# Substitutions at an Antibody Interface with a GAF Domain

The target is a GAF domain-containing protein from Paenibacillus, and the sequence shown may be one domain of it. GAF domains are widespread folds, many of which sense small molecules. The binder is an antibody Fv, with a heavy chain (HC) and a light chain (LC).

Target sequence: MSDKIDYVLELNQIRETLGYDFLSLALAYDGVLRWRYASGNINEGYKRIVLHSGRGIAEVFRTGRSILIPSFDEYLQPGELFNYPISRMENLKSIGVVPVWNDLRVAGVLLGGFRGKERVTPEMLYALEQVSNKGIGEFNGKNLV

Starting design, HC then LC: VH: EVQLVESGGGLVQPKGSLKLSCAASGFTFSSYSMNWVRQAPGKGLEWVARIPNYIYIIVTYYADSVKDRFTISRDDSQSMLYLQMNNLKTEDTAMYYCVRERDFYWGQGTSVTVSS VL: DIQMTQSPASLSASVGETVTITCRASGNIFGNLAWFQQKQGKSPQLLVYNANKLADGVPSRFSGSGSGTQYSLKINSLQPEDFGSYYCQHYFLPRPTFGGGTKLEIK

Co-folded model of the target and the binder:
């Protein structure tokens, strides 16, 4: 049986394989979606971010629709950047955010991003979606009580 | 109950146009990427077009055989998927299926015949 | 783009036999592969997804396997209702193409 605490090792492998600068997994506990694990993170500050419903990244959890922001500067107004605090915390210029499914329900979100000139493309987002559709480590929603 | 119901097929002459529709019910349509798949009489399955469910941007993908002639679109508020088919050719004759991604749910299909 | 080569194109077998259908991808698809069954005059139906996961309601005599570029669908102890056409499809890239199909006929 694989080690449940090795989510970070799986994220490291996914980040390396898909070529992202930063990857993070958010999980829902007691109805609250929080960033729990990351790869390529600057520090542990991302864990302090609570995702509010209906706006920004939490919309992925609520609706199951992925987000692609090829460039924050080109695609969002400055006032909208406050809906993406993890991007500010981790100095991300581009992100993709996908749902992590348990059957027909969203159990978490997976975010990938870049800090430099590289942009998340639709192809990169699609690959991230396929990874999340298979699950990450033992994450399948059953471990959320 | 999940349902996908295709419509808009029929008989059309070469160089004509048709618009196919797929009405979705029983699930949150906007949560799914959608595909059109076709099958010519007596032949195998051919993927035609794909439209993801992304929030901020619209991206579409097409098989080379239909690129620049077909346009996939969706209306999430009405739970509808569309395929606009222009400049039709006899080789476009097929049953056209609407397919929901992730669990690969198929509609029943709508028949398109392109014939002089 | 990834092309799928499915074999055999047709296969004759008797009830009770075990058959195997294969798909080869032109590049690694990392297990992003589905198998479909299509009976005459009907829409295709999902049998297997993610290479080896049985769809709900599919009998356990069906199984999928493989990794990388090589994938198989195995049907143990064929039943009369199993005759028809079978297709693989990859979905690793955004243009999810099909294999050429296998027609499974009663001997």
């Amino acid at each position: 049986m694989s080690d449940k605490i090795d989510y970070v090792l799986e994220l490291n492998q996914i980040r390396e394989t898909l070529g992202y600068d930063f990857l993070s997994l958010a999980l829902a506990y007691d109805g609250v979606l929080r960033w729990r694990y990351a790869s390529g993170n600057i520090n542990e500050g991302y864990k302090r971010i609570v995702l509010h419903s209906g706006r920004g990244i939490a919309e992925v959890f609520r609706t199951g629709r992925s987000i692609l922001i090829p460039s924050f500067d080109e695609y969002l107004q400055p006032g909208e950047l406050f809906n993406y605090p993890i991007s500010r915390m981790e100095n991300l210029k581009s992100i993709g955010v996908v749902p992590v499914w348990n059957d027909l329900r969203v159990a978490g979100v997976l975010l990938g991003g870049f800090r430099g000139k590289e942009r998340v493309t639709p192809e990169m987002l699609y690959a991230l979606e396929q990874v999340s559709n298979k699950g990450i480590g033992e994450f399948n929603g059953k471990n959320l009580v | 109950e999940v349902q996908l119901v295709e419509s808009g097929g029929g008989l059309v002459q070469p160089k004509g146009s048709l618009k196919l529709s797929c009405a979705a019910s029983g699930f949150t349509f906007s949560s799914y990427s959608m595909n059109w798949v076709r099958q010519a009489p007596g032949k195998g399955l051919e993927w035609v077009a794909r439209i993801p469910n992304y929030i901020y941007i619209i991206v579409t993908y097409y098989a080379d055989s239909v690129k620049d002639r077909f346009t996939i679109s969706r209306d999430d508020s009405q739970s509808m998927l569309y395929l606009q088919m222009n400049n039709l050719k006899t080789e476009d004759t097929a049953m056209y299926y609407c397919v929901r991604e992730r669990d690969f749910y198929w509609g029943q299909g709508t028949s398109v015949t392109v014939s002089s | 783009d990834i092309q799928m080569t499915q074999s055999p194109a047709s296969l004759s077998a008797s009830v009770g036999e075990t058959v195997t259908i294969t798909c080869r991808a032109s590049g690694n698809i990392f297990g992003n592969l589905a198998w479909f069954q299509q009976k005459q005059g009907k829409s295709p139906q999902l049998l297997v997804y993610n290479a080896n996961k049985l769809a709900d309601g599919v009998p356990s005599r069906f199984s999928g396997s493989g990794s990388g570029t090589q994938y198989s669908l195995k049907i143990n102890s064929l039943q009369p209702e199993d005759f028809g056409s079978y297709y693989c499809q990859h979905y690793f890239l955004p243009r999810p193409t099909f294999g050429g199909g296998t027609k499974l006929e009663i001997k």

Residues are numbered sequentially along each chain, not by an antibody scheme. Every structure here is a computed model, and so is every verdict on whether binding rises, falls or holds steady.

## The site

In the starting model, HC CDR2 covers most of the site. Its Asn53 and Tyr54 each make a backbone hydrogen bond to target Arg65, and Ile55 pairs backbone to backbone with target Ser66. Ile55, Tyr56 and Ile57 lie over a largely greasy strand at target Ile67, Leu68 and Ile69. HC Arg50 rests on target Tyr126, HC Ser31 hydrogen-bonds to the backbone of target Thr63, and HC Arg102 lies against target Trp101 and Asn133.

The light chain meets a helical region of the target. LC Pro94 touches target Glu123 and Tyr126, LC Tyr91 makes a backbone hydrogen bond to target Tyr126, and LC Asn32 and Phe30 sit near target Gln130 and Lys134.

Each trial makes one substitution in the working design, which is at first the starting design. A substitution is carried forward only when it is predicted to strengthen binding.

## Trial 1: HC Ser30Gly

HC Ser30, in CDR1, only grazes target Arg65. Ser30Gly removes its small hydroxyl-bearing side chain.

The substitution is predicted to leave binding about level, and the working design stays as it was. Gly30 keeps the same slight contact with Arg65. Probably the serine side chain had little to lose.

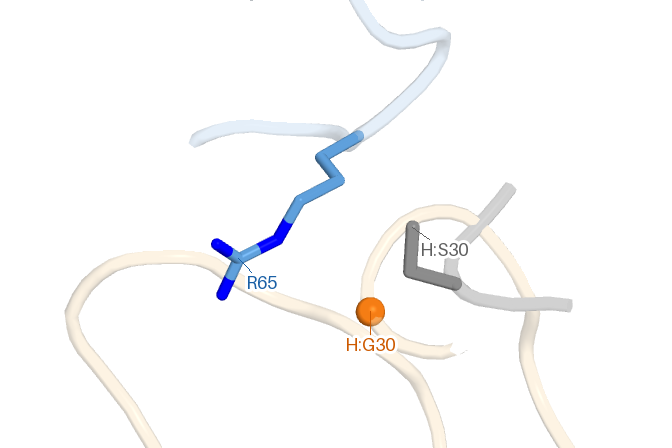
HC Ser30Gly near target Arg65, with the old side chain in gray, the new one in orange and the target in blue. Here and below, any dashes link polar atoms that lie close in one sampled model; the description keeps to bonds found in a majority of the models.

## Trial 2: HC Asn53Leu

HC Asn53, in CDR2, makes a backbone hydrogen bond to target Arg65 and also lies against it. Asn53Leu exchanges a polar side chain for a greasy one of similar size.

This change is predicted to weaken binding severely, so the working design keeps Asn53. Leu53 still touches Arg65, but the backbone hydrogen bond is gone. A likely reason is that a greasy side chain suits this polar spot poorly.

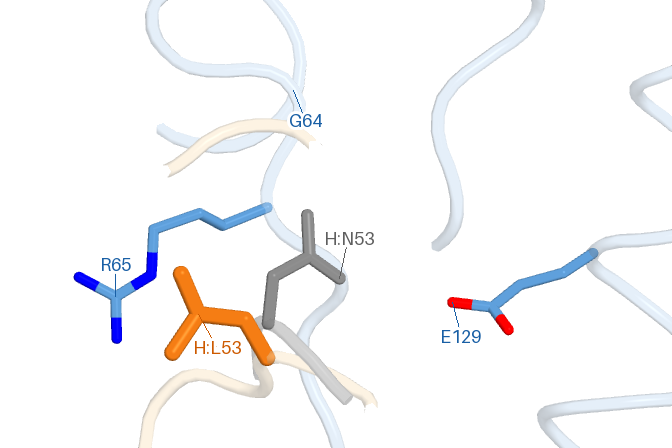
HC Asn53Leu beside target Gly64, Arg65 and Glu129.

## Trial 3: LC Phe30Trp

LC Phe30, in CDR1, makes a backbone hydrogen bond to target Lys134. Phe30Trp puts a larger aromatic ring in its place.

Predicted binding hardly moves, and Phe30 is retained. Trp30 comes only lightly near Lys134 without the hydrogen bond, and LC Pro94 loses its contact with target Glu123. The contacts alone would suggest a loss, so they don't explain the even result.

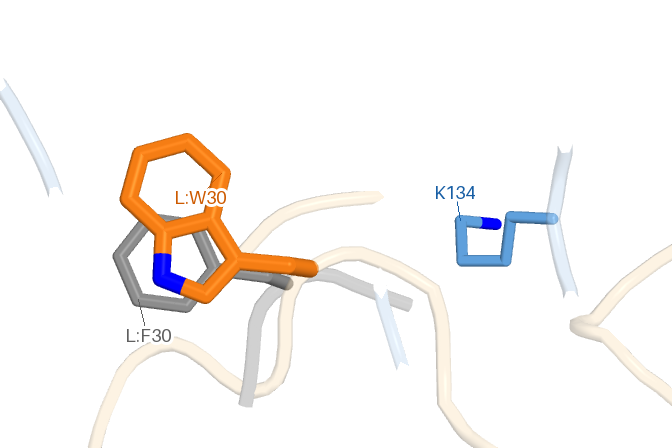
LC Phe30Trp near target Lys134.

## Trial 4: LC Gly31Gln

Next door in the same loop, LC Gly31 has only a marginal contact with target Lys134. Gly31Gln adds a long, uncharged polar side chain.

No real change in binding is predicted, and the working design still carries Gly31. Gln31 has the same marginal contact as the glycine, so the added length appears to gain no firm hold on the target.

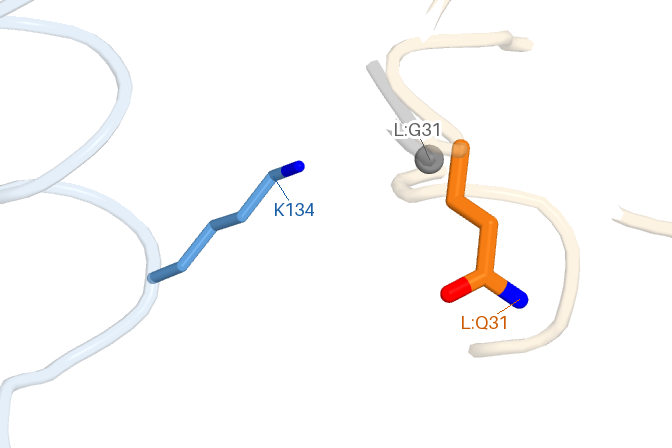
LC Gly31Gln near target Lys134.

## Trial 5: HC Tyr56Trp

HC Tyr56, in CDR2, lies over target Ile67 and Ile69 and hydrogen-bonds to target Tyr84. Tyr56Trp keeps an aromatic side chain but enlarges it.

The two versions are predicted to bind about equally well, and Tyr56 remains. Trp56 keeps all three partners and adds contact with target Leu76. Both side chains are aromatic and can also hydrogen-bond, which may be why the swap is tolerated.

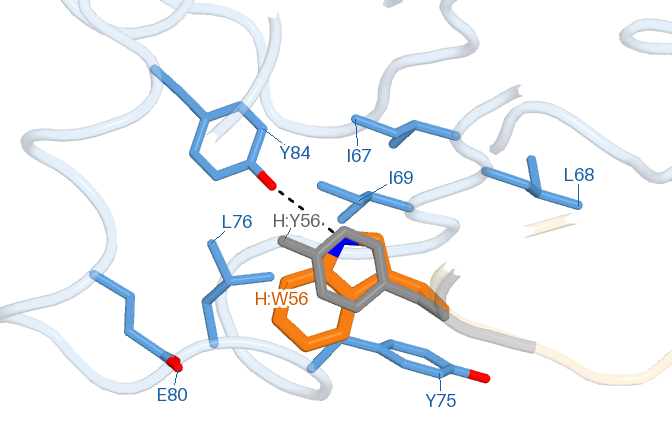
HC Tyr56Trp among target residues including Ile67, Ile69, Leu76 and Tyr84.

## Trial 6: LC Pro94Trp

LC Pro94, in CDR3, touches target Glu123 and Tyr126. Pro94Trp replaces a compact, rigid residue with a bulky aromatic one.

The substitution is predicted to weaken binding, and Pro94 stays. Yet Trp94 touches the same two residues, and HC Tyr61 gains both contact with target Pro122 and a hydrogen bond to its backbone. The listed contacts therefore don't account for the loss; the extra bulk may carry a cost they don't show.

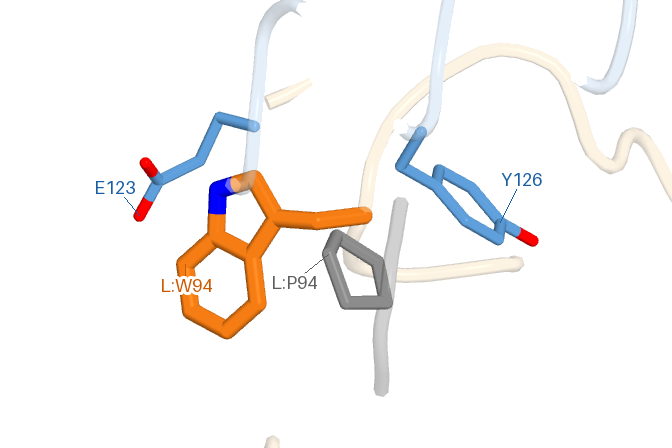
LC Pro94Trp against target Glu123 and Tyr126.

## Trial 7: HC Ile55Ser

HC Ile55, in CDR2, touches target Glu59, Arg65 and Ile67, and its backbone pairs with that of target Ser66. Ile55Ser trims a greasy side chain to a small polar one.

Binding is predicted to stay much the same, and the working design keeps Ile55. Ser55 gives up the contacts with Glu59 and Arg65 but holds Ile67 and the backbone pairing, while HC Tyr56 gains contact with target Leu76. The surviving backbone pairing may help the site accept a smaller side chain.

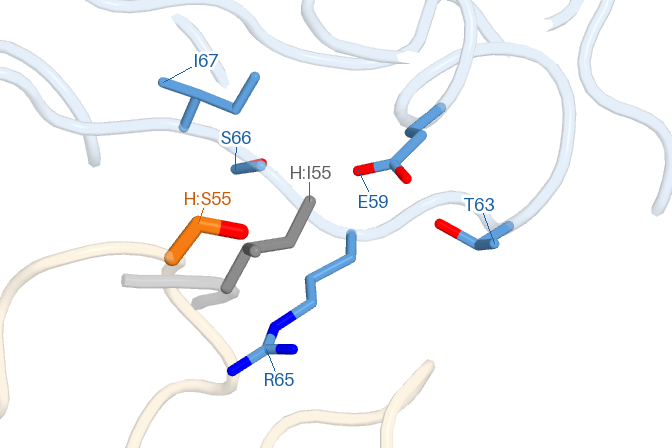
HC Ile55Ser near target Glu59, Arg65, Ser66 and Ile67.

## Trial 8: LC Pro96Lys

LC Pro96, in CDR3, has no lasting contact with the target. Pro96Lys introduces a long, positively charged side chain.

This substitution is predicted to strengthen binding, and it is carried forward: the working design now has LC Lys96. The new lysine only brushes target Tyr126. Elsewhere, HC Ser31 gains contact with target Trp101 and HC Ile57 with target Pro70, while LC Pro94 loses target Glu123. These modest shifts don't clearly explain the gain.

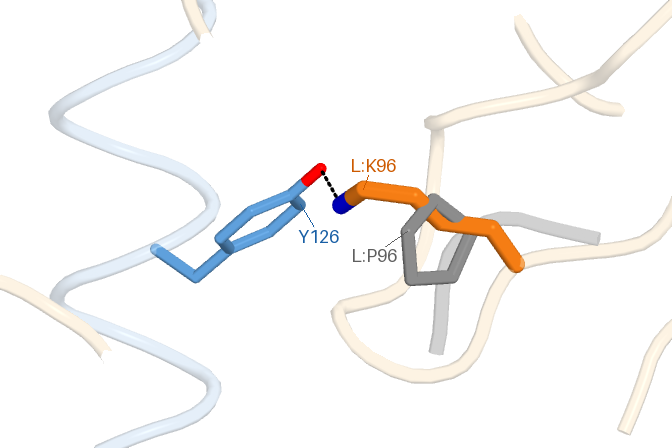
LC Pro96Lys near target Tyr126.

## Trial 9: HC Asn53Leu again

The substitution from Trial 2 is now made alongside LC Lys96. In this working design, the HC Asn53 side chain hydrogen-bonds to the backbone of target Gly64, in addition to the residue's backbone hydrogen bond to Arg65 and its contact there.

Once more, Asn53Leu is predicted to weaken binding severely, and Asn53 is kept. Leu53 retains only the contact with Arg65, and HC Ile57 loses target Pro70. Leucine's side chain cannot hydrogen-bond, which plausibly accounts for part of the loss.

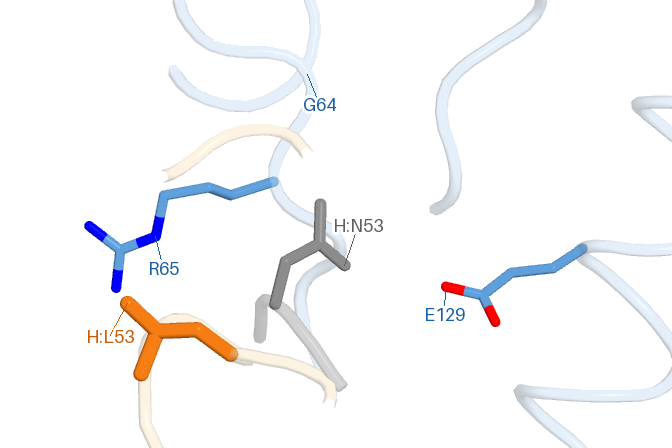
HC Asn53Leu beside target Gly64, Arg65 and Glu129, with LC Lys96 present in the binder.

## Trial 10: HC Ile55Asp

HC Ile55 still touches target Glu59, Arg65 and Ile67 and pairs through its backbone with Ser66. Ile55Asp brings a negative charge to the position where serine was tried.

The result is a large predicted weakening of binding, and Ile55 stays. Asp55 forms a salt bridge with Arg65 and keeps the backbone pairing, but it loses Ile67 and sits close to Glu59, which is also negative. New contacts appear elsewhere: HC Tyr54 with target Glu129, HC Tyr61 with Glu123 and HC Asp76 with Arg65. Since uncharged serine was tolerated, repulsion from Glu59 is a reasonable suspect.

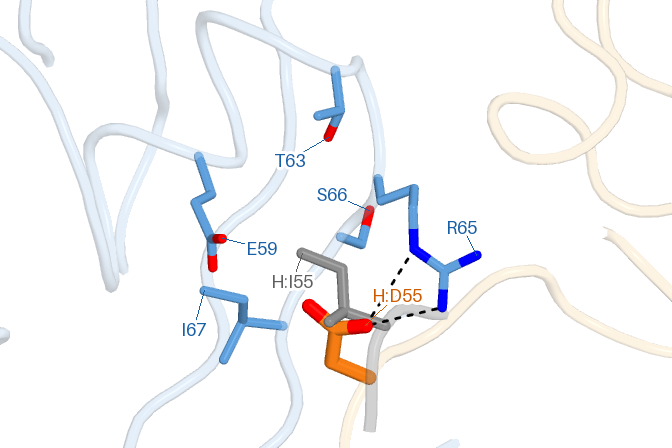
HC Ile55Asp between target Glu59 and Arg65, with Ser66 and Ile67 nearby.

## Trial 11: LC Asn50Gly

LC Asn50, in CDR2, lies against target Lys134. Asn50Gly removes the side chain.

Predicted binding is essentially unchanged, and Asn50 remains in the working design. Gly50 has no lasting contact with the target, which suggests that the asparagine's touch on Lys134 contributes little.

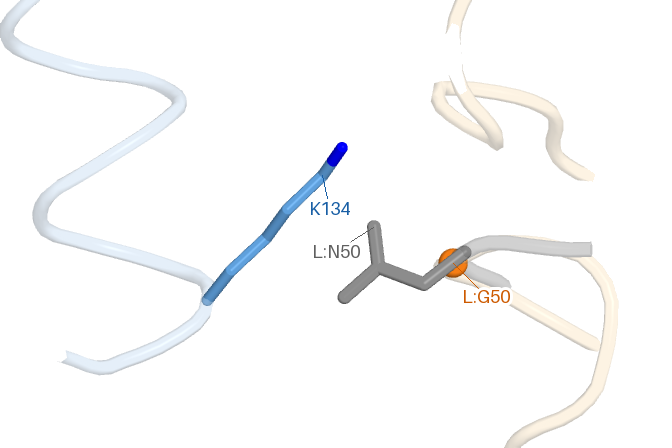
LC Asn50Gly near target Lys134.

## Trial 12: LC Leu93Gly

LC Leu93, in CDR3, makes only slight contact with target Tyr126. Leu93Gly removes a greasy side chain and leaves the loop more flexible.

The change is predicted to weaken binding, and Leu93 is kept. Gly93 lightly touches Tyr126 and Gln130, but the whole binder settles differently on the target. HC Ser31 loses Thr63 and Trp101, and HC Arg50 loses Tyr126. In partial exchange, HC Ser30 makes a backbone hydrogen bond to Arg65, HC Tyr54 meets Glu129 and LC Phe30 meets Lys134. The added flexibility may contribute, though the shift makes any single cause uncertain.

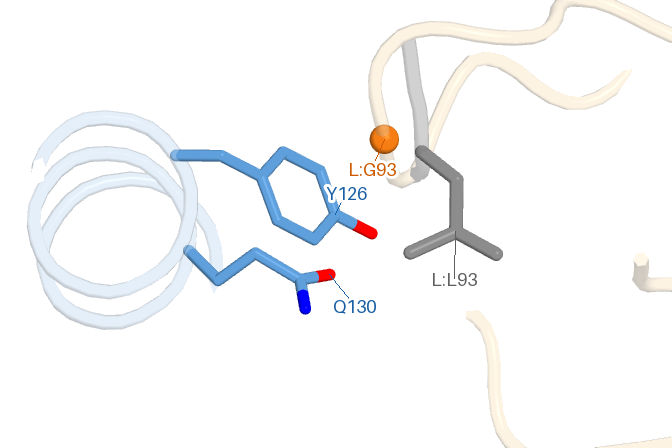
LC Leu93Gly near target Tyr126 and Gln130, with the old binder laid onto the new pose.

## Trial 13: HC Asn53Tyr

HC Asn53 still has its side-chain hydrogen bond to the backbone of target Gly64, its backbone hydrogen bond to Arg65 and its contact with Arg65. Asn53Tyr brings in a side chain that is large but can still hydrogen-bond.

Binding is again predicted to weaken severely, and the working design holds on to Asn53. Tyr53 keeps both interactions with Arg65 and adds hydrogen bonds to target Ser66 and Glu129, but loses the one to Gly64. The new bonds evidently don't compensate in the prediction; tyrosine's bulk may be a poor match for a place that holds asparagine.

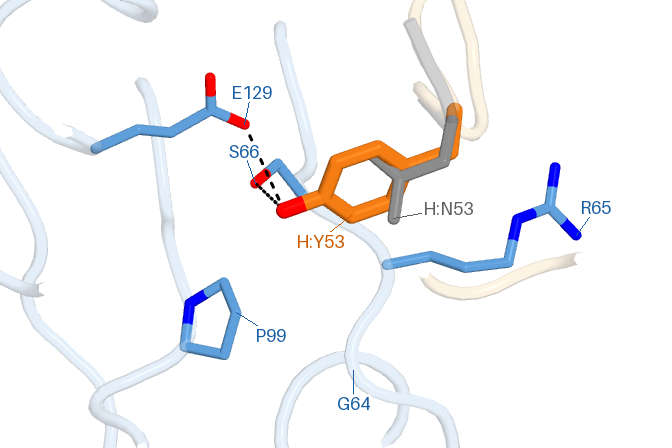
HC Asn53Tyr among target residues including Gly64, Arg65, Ser66 and Glu129.

## Trial 14: HC Ile57Glu

HC Ile57, in CDR2, lies against target Leu68, Pro70 and Tyr75. Ile57Glu puts a negative charge into these mostly greasy surroundings.

A severe weakening of binding is predicted, and Ile57 stays. Glu57 touches only Leu68, and HC Ser31 loses Trp101. Contacts gained farther away, by HC Arg102 with target Lys142 and by HC Asp103 and LC Tyr49 with target Leu144, don't offset this. The likely reason is the cost of burying a charge against greasy neighbors.

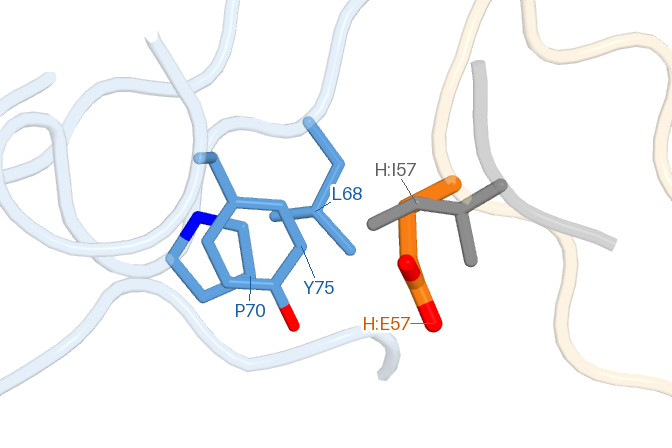
HC Ile57Glu facing target Leu68, Pro70 and Tyr75.

## Trial 15: LC Asn32Tyr

LC Asn32, in CDR1, hydrogen-bonds to target Lys134. Asn32Tyr replaces its small polar side chain with a broad aromatic one.

The substitution is predicted to strengthen binding and is carried forward, so the working design now has LC Tyr32 as well as LC Lys96. Tyr32 lies across target Gln130 and Lys134 in place of the single hydrogen bond, and LC Leu93 gains a backbone hydrogen bond to Tyr126. A larger contact surface is the probable benefit.

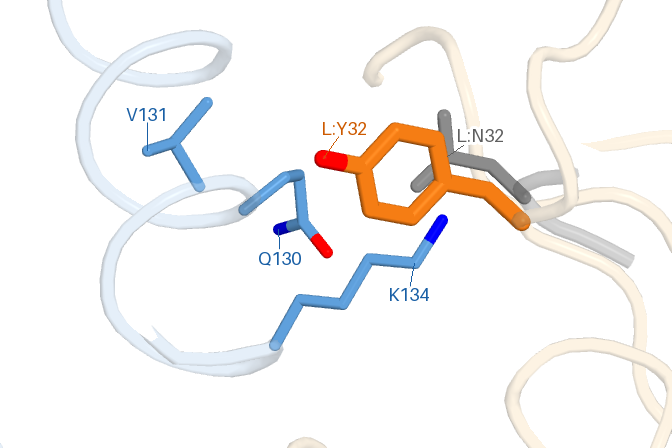
LC Asn32Tyr near target Gln130, Val131 and Lys134.

## Trial 16: LC Tyr32Phe

LC Tyr32 now covers target Gln130 and Lys134. Tyr32Phe keeps the ring and removes only the hydroxyl.

The two are predicted to bind about equally, and Tyr32 is retained. Phe32 keeps both contacts and adds target Val131. This suggests that the ring matters more here than the hydroxyl.

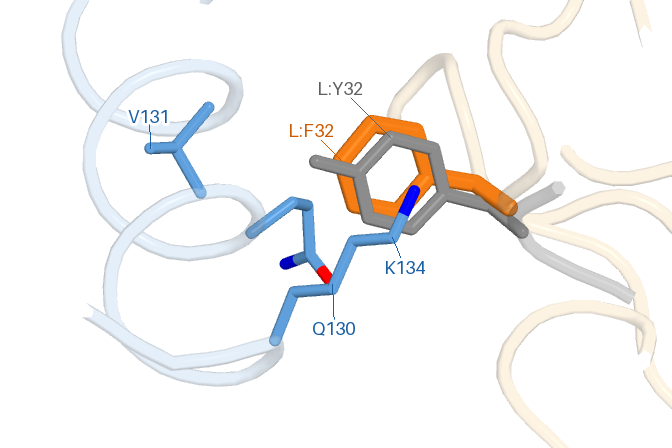
LC Tyr32Phe near target Gln130, Val131 and Lys134.

## Trial 17: LC Phe30Tyr

LC Phe30 makes its backbone hydrogen bond to target Lys134, as before. Phe30Tyr adds a hydroxyl to the ring.

Predicted binding stays about even, and the working design keeps Phe30. Tyr30 preserves the backbone hydrogen bond, an interaction that doesn't depend directly on the side chain.

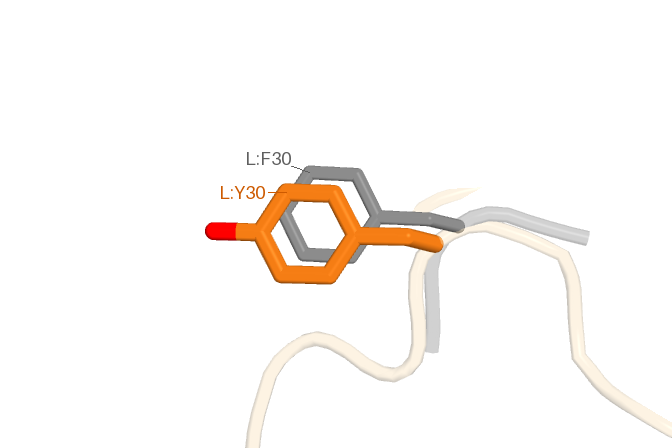
LC Phe30Tyr, with no target residue close enough to be drawn.

## The final design

The best design overall is the starting antibody with LC Pro96Lys/Asn32Tyr. It is predicted to bind far more strongly than the starting design.

Final design, HC then LC: VH: EVQLVESGGGLVQPKGSLKLSCAASGFTFSSYSMNWVRQAPGKGLEWVARIPNYIYIIVTYYADSVKDRFTISRDDSQSMLYLQMNNLKTEDTAMYYCVRERDFYWGQGTSVTVSS VL: DIQMTQSPASLSASVGETVTITCRASGNIFGYLAWFQQKQGKSPQLLVYNANKLADGVPSRFSGSGSGTQYSLKINSLQPEDFGSYYCQHYFLPRKTFGGGTKLEIK

In its model, the HC CDR2 contacts persist, HC Arg50 forms a salt bridge with target Glu129, and LC Tyr32 rests on target Gln130 and Lys134.

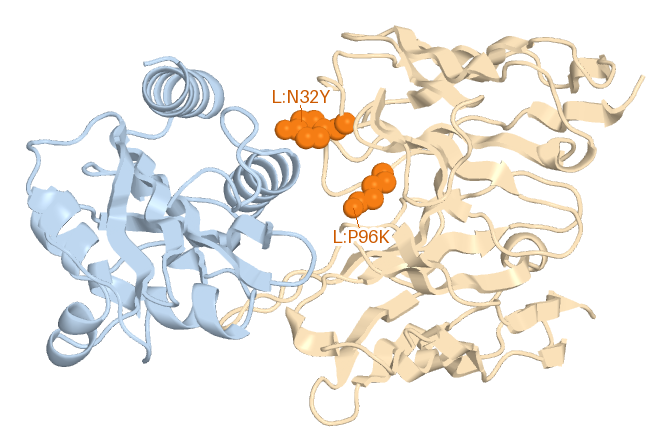
The whole final complex, with the target in pale blue, the binder in pale orange and the side chains changed from the start, LC Lys96 and LC Tyr32, as orange spheres.

## What this target wants from a binder

The predictions favor a binder that leaves HC CDR2 largely intact. Position 53 wants asparagine: leucine and tyrosine both cost heavily, so neither greasiness nor extra hydrogen bonds make up for its loss. Position 57 wants a greasy side chain against target Leu68 and its neighbors, and a negative charge should be avoided there. Position 55 accepts isoleucine or serine, but not aspartate, near target Glu59. Position 56 accepts either tyrosine or tryptophan.

On the light chain, position 32 favors an aromatic ring over target Gln130 and Lys134, with or without a hydroxyl. Lysine is favored over proline at position 96, though the reason remains unclear. In CDR3, the predictions favor keeping Pro94 rather than tryptophan and Leu93 rather than glycine. LC positions 30, 31 and 50, like HC position 30, tolerate the changes tried and seem to offer little leverage.

HC Ser31, Arg50, Tyr54 and Arg102 also make prominent contacts, but no trial changes them, so their importance is inferred from the model alone.